# Fitting a nanobody to a DUF4258 domain protein

Target, a DUF4258 domain-containing protein from Rhodospirillales (possibly one domain of it): MYEDEAETIRTMMRARARIIYSKHADRERMPEREITDRDVRTVLETCLEITQIRENDQGPVWSVEGHDLDGRRLRICVAVKARRNIVIVVTTIELK

Starting nanobody (VHH): EVQLVESGGGLVQAGGSLRLSCVASGIITRRDILAWYRQPPGNERDWVATIVVKAIEYADSVKGRFTVSRDNAKNTLYLQMNSLEPEDTATYYCWDYNRKIWGQGTLVTVSS

The site on the target combines helical residues (D4, E7, T8, T11, M12, R14, A15), strand residues (W62, V80, K81, N85) and the loop residues A82 and R83. Numbering is sequential along each chain and follows no antibody scheme.

Every structure and outcome here is computed, and none is measured. Each mutant is compared with the working design, the best so far, which is initially the starting nanobody.

## 1. T50D

What does an acidic residue do at this CDR2 position?

Result: Predicted affinity decreases sharply. The binder's T50 rests against the target's A82 and R83, while the mutant has no reliable pose. A nearby arginine might seem to invite aspartate, but burying a charge against this loop probably costs more than it returns.

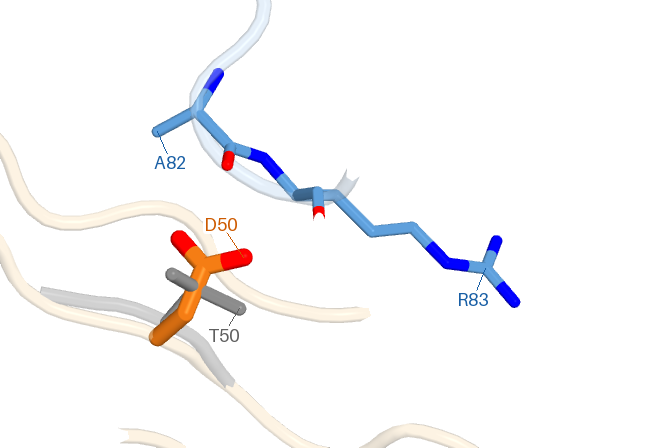
T50D laid onto the earlier pose near A82 and R83, with the old side chain gray, the new one orange and target residues blue. Here and below, any dashes link polar atoms that lie close in one sampled model; the discussion ignores those that don't recur across predictions.

## 2. V53H

How does histidine compare with valine in CDR2?

Result: The mutant is a far poorer predicted binder. The nanobody's V53 lies against the target helix at E7 and T8, and with histidine no convincing complex emerges. The larger, polar ring may not fit where compact valine does.

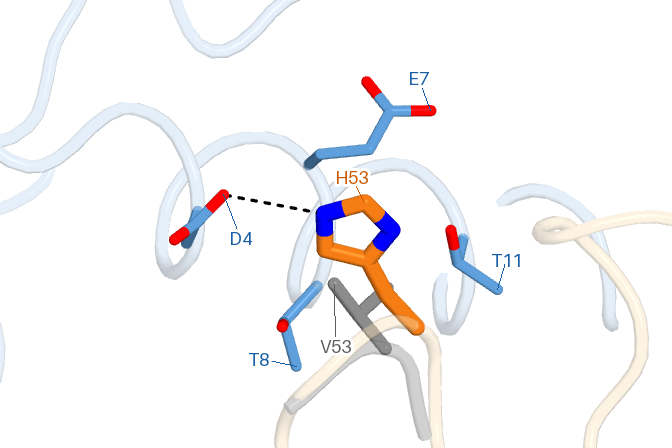
V53H with target D4, E7, T8 and T11.

## 3. E57F

What happens when this CDR2 glutamate becomes phenylalanine?

Result: The swap is computed to be strongly unfavorable. The binder's E57 touches target K81 and A82 and hydrogen-bonds to the backbone of A82 and R83. Phenylalanine cannot make such bonds, which may explain why the mutant cannot be placed reliably.

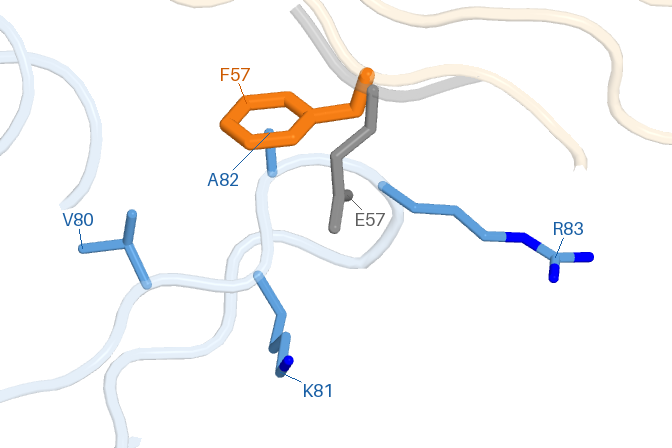
E57F laid onto the earlier pose beside target V80 through R83.

## 4. E57R

What if the charge at this position is reversed?

Result: Predicted affinity decreases steeply, and the pose is uncertain. Glutamate can accept hydrogen bonds from backbone NH groups, whereas arginine's side chain is a donor. It would also bring positive charge toward the target's K81 and R83.

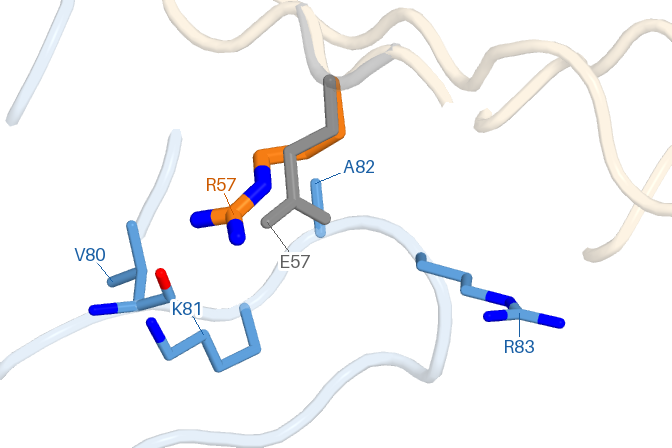
E57R laid onto the earlier pose beside target V80 through R83.

## 5. E57Y

How does a ring with a hydroxyl fare here?

Result: This is a much poorer predicted binder, with no dependable pose. Tyrosine can hydrogen-bond, but its hydroxyl, at the end of a rigid ring, probably cannot reproduce glutamate's hold on the target's A82 and R83 backbone.

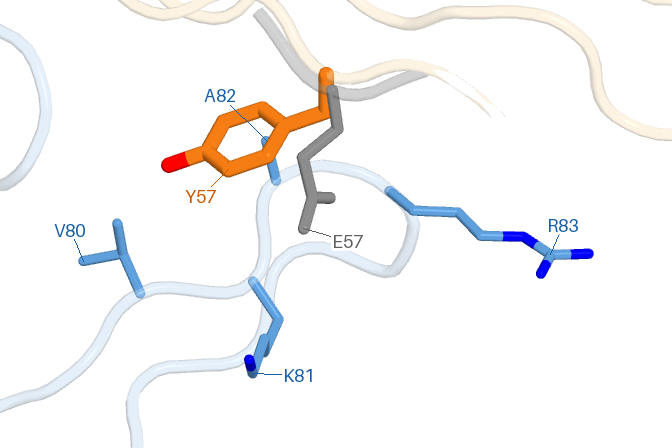
E57Y laid onto the earlier pose beside target V80 through R83.

## 6. E57L

What about leucine, which is nearer glutamate's size?

Result: The swap is computed to be unfavorable. The nanobody adopts a different pose, with L57 against the target's I53, R54 and E55 instead of K81 through R83. This suggests that the backbone hydrogen bonds help set the binder's position.

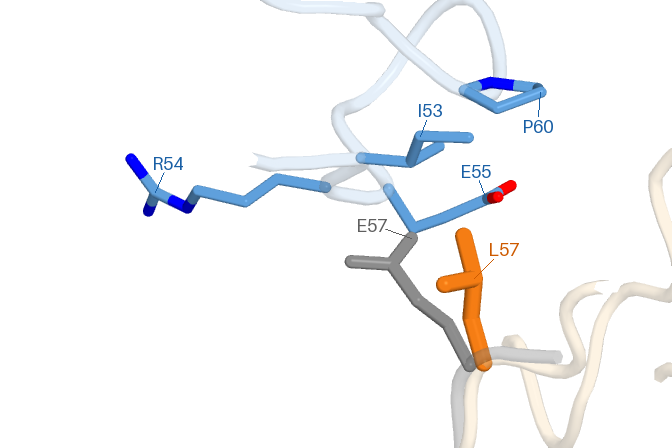
E57L with target I53, R54, E55 and P60, the old binder laid onto the mutant's pose.

## 7. E57W

What does tryptophan do in the same place?

Result: Predicted affinity decreases greatly. The hydrogen bonds to the target's A82 and R83 give way to a complex too uncertain to interpret. Like the other replacements, tryptophan lacks a carboxylate, the likeliest common cause.

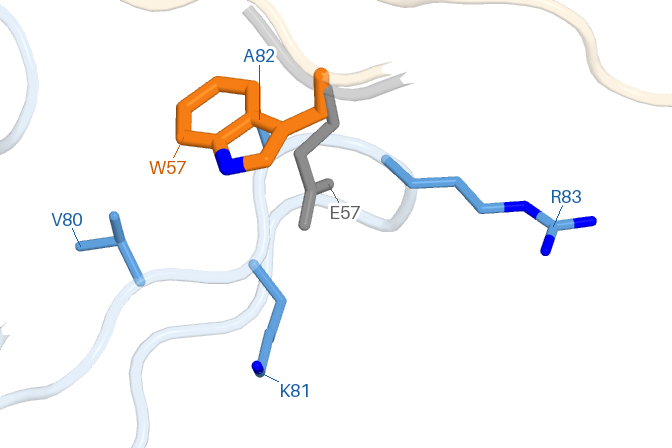
E57W laid onto the earlier pose beside target V80 through R83.

## 8. Y97W

What follows from enlarging this CDR3 aromatic residue?

Result: The mutant is a poorer predicted binder. The nanobody's Y97 sits against target A15 and N85, while the tryptophan version has no trustworthy pose. The wider ring may suit that space less well.

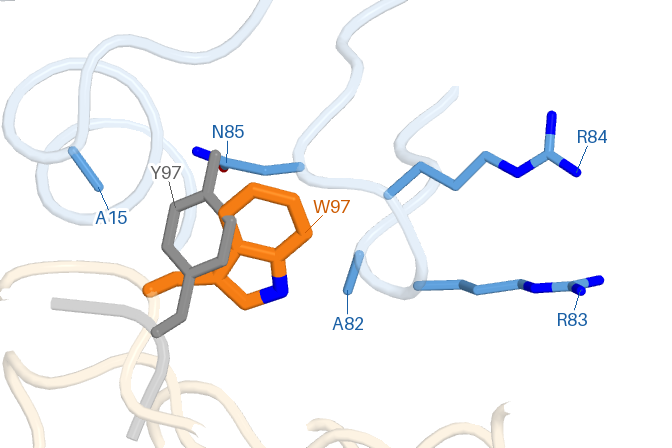
Y97W with target A15 and A82 through N85.

## 9. R31K

Does it matter which basic residue occupies this CDR1 position?

Result: Predicted affinity increases, and R31K enters the working design. The binder's R31 forms a salt bridge with target E7 but lies near the like-charged R14. Lysine keeps the bridge, packs against E7 and, in this model, avoids the close approach to R14. Its smaller charged group plausibly fits better between the opposing charges.

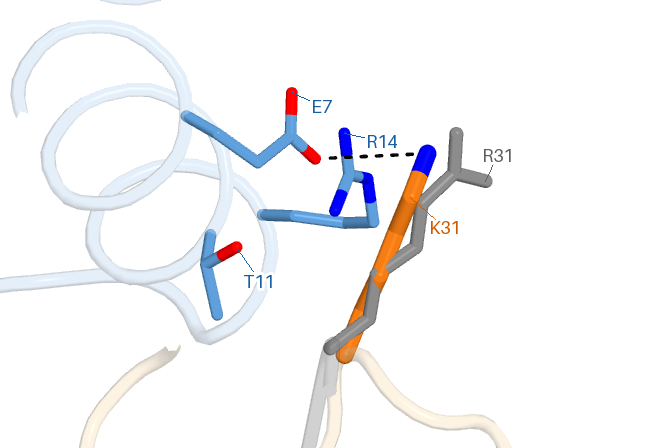
R31K with target E7, T11 and R14.

## 10. I33P

What does proline do at this CDR1 position?

Result: The swap is computed to be highly unfavorable. The binder's I33 contacts target N85, and the proline mutant yields no credible pose. Proline changes the side-chain shape, restricts the backbone and removes its NH, any of which could disturb the fit.

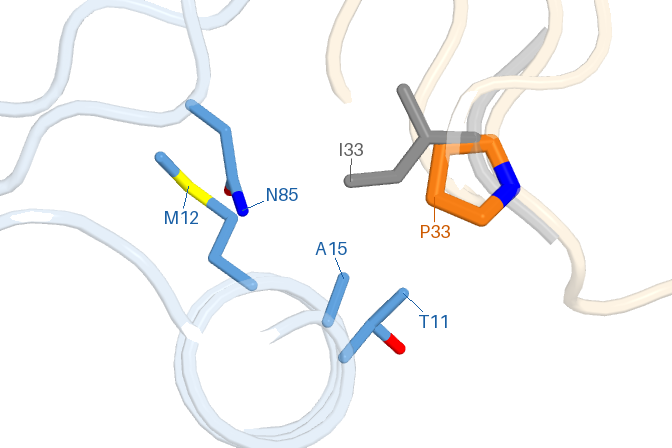
I33P laid onto the earlier pose near target T11, M12, A15 and N85.

## 11. E57L

How does this CDR2 swap behave with K31 in place?

Result: Predicted affinity decreases again. The binder's E57 packs against target A82 and bonds to the A82 and R83 backbone, whereas L57 once more meets the target's I53, R54 and E55 in a different pose. K31 apparently cannot make up for the glutamate.

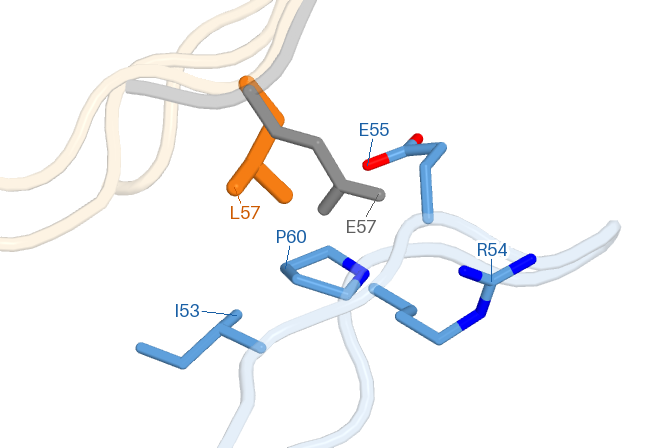
E57L with target I53, R54, E55 and P60, the old binder laid onto the mutant's pose.

## 12. I33M

What about a longer, flexible hydrophobic residue in CDR1?

Result: The mutant is a far poorer predicted binder. M33 keeps isoleucine's contact with target N85 and adds M12 and A82, while the binder's Y97 gains a hydrogen bond to the R83 backbone. However, the binder's T50 loses target R83, its V52 loses A82, and its K100 approaches the like-charged target R16. These costs may outweigh the gains. With the proline mutant, this suggests that isoleucine's shape matters.

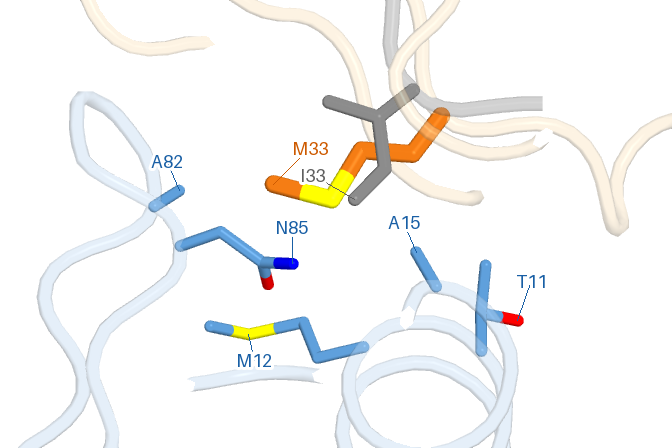
I33M with target T11, M12, A15, A82 and N85.

## 13. Y97F

What happens when the CDR3 tyrosine loses its hydroxyl?

Result: Predicted affinity decreases sharply. F97 still touches target N85 but no longer A15. The binder's I33 also loses N85, and its V52 loses A82. Since tryptophan is unfavorable too, tyrosine's particular shape and polarity seem to matter, although no hydrogen bond in the working design explains the size of the drop.

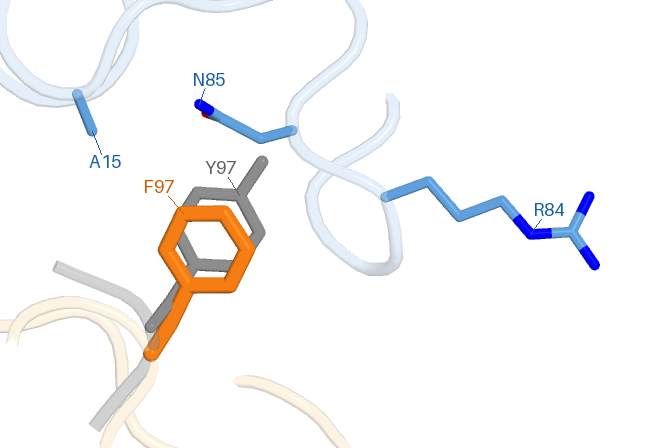
Y97F with target A15, R84 and N85.

## 14. N98F

How does an aromatic ring fare at the next CDR3 position?

Result: The swap is computed to be very unfavorable. The binder's N98 only grazes target A15, and F98 packs against it. The binder's I33 gains target T11, while its K54 gains E5 and a backbone hydrogen bond to T8. Yet both I33 and Y97 lose target N85, so the ring may earn its contact by shifting its neighbors.

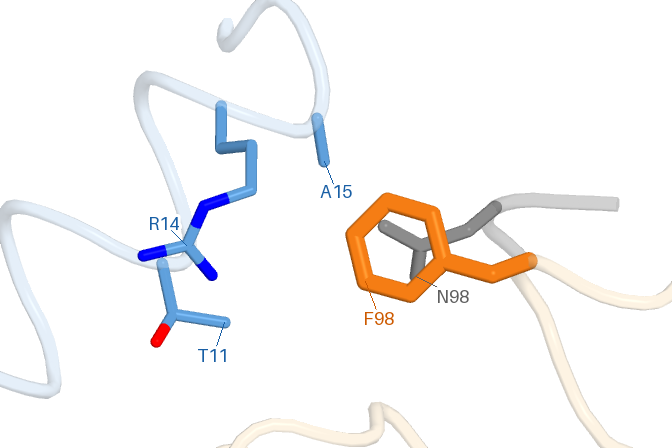
N98F with target T11, R14 and A15.

## 15. D32S

What does replacing this CDR1 aspartate with serine do?

Result: The mutant is a better predicted binder and becomes the working design, keeping K31. The binder's D32 has no consistent target contact, and S32 only brushes T11. Elsewhere, the binder's V52 gains target M12, and its K54 gains E5 and a backbone hydrogen bond to T8 while losing the D4 salt bridge.

The contacts leave the gain largely unexplained, since the same K54 additions accompany N98F. Removing a negative charge near the target's acidic helix may help.

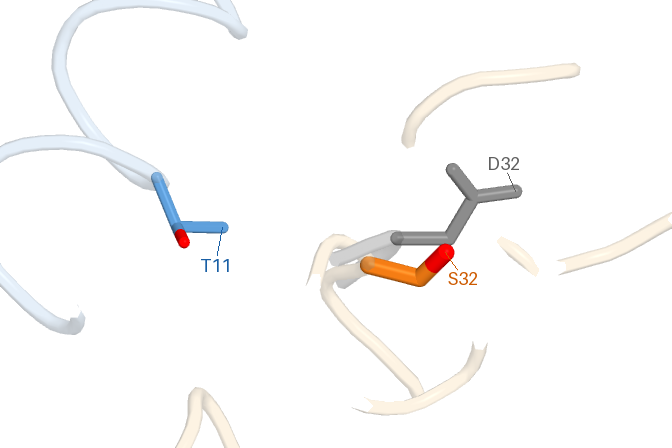
D32S with target T11.

## 16. A55Y

What happens when this CDR2 alanine becomes tyrosine?

Result: Predicted affinity increases, and A55Y is carried forward. The binder's A55 makes only glancing contact with target T8, V80 and A82, whereas Y55 packs against W62, V80 and A82. The ring probably covers a hydrophobic patch that alanine is too short to fill.

The binder's K54 recovers its salt bridge with target D4 but loses E5. Its E57 gains packing with K81 and A82, while its V52 loses M12 and A82.

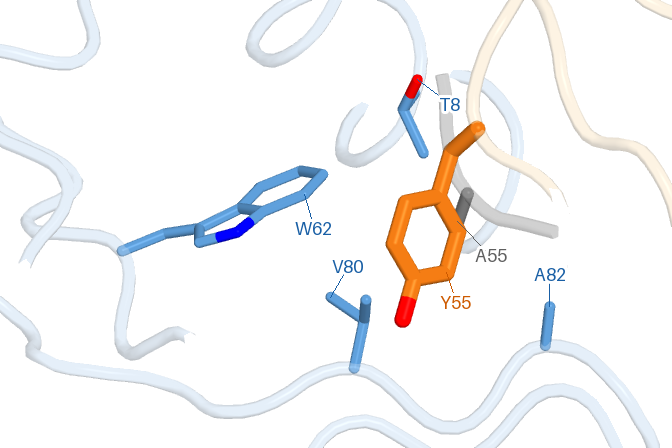
A55Y with target T8, W62, V80 and A82.

## What this target wants from a binder

The best design carries R31K, D32S and A55Y. It has a confidently modelled interface and is a far better predicted binder than the starting nanobody.

Its sequence: EVQLVESGGGLVQAGGSLRLSCVASGIITRKSILAWYRQPPGNERDWVATIVVKYIEYADSVKGRFTVSRDNAKNTLYLQMNSLEPEDTATYYCWDYNRKIWGQGTLVTVSS

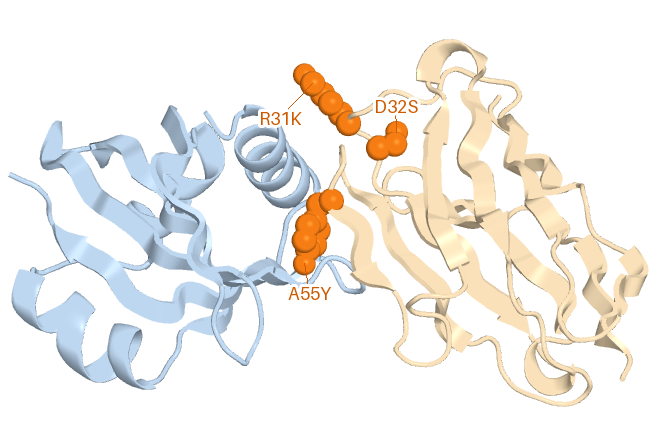
The whole final complex, target pale blue and binder pale orange, with side chains that differ from the start as orange spheres.

At the target's A82 and R83 loop, the predictions favor binder E57 bonding to the backbone, with a small, uncharged T50 alongside. Framework W47 also packs against R83, though it is not varied. Next to the loop, they favor tyrosine at binder position 55 to cover target W62 and V80.

Along the target's helix, the modelled binder places compact V52 and V53 against T8 and its neighbors, while K31 and K54 pair with target E7 and D4. K31 lies near target R14 in the final model, so relief of repulsion is a doubtful explanation for its advantage. Serine is favored over aspartate at binder position 32. Around target M12, A15 and N85, the predictions favor keeping binder I33 and Y97.

They disfavor aromatic residues, leucine or arginine at binder position 57, aspartate at 50, histidine at 53, proline or methionine at 33, other large rings in place of Y97, and phenylalanine at 98. Added bulk is favored where it appears to fill open space, and disfavored where it displaces existing contacts.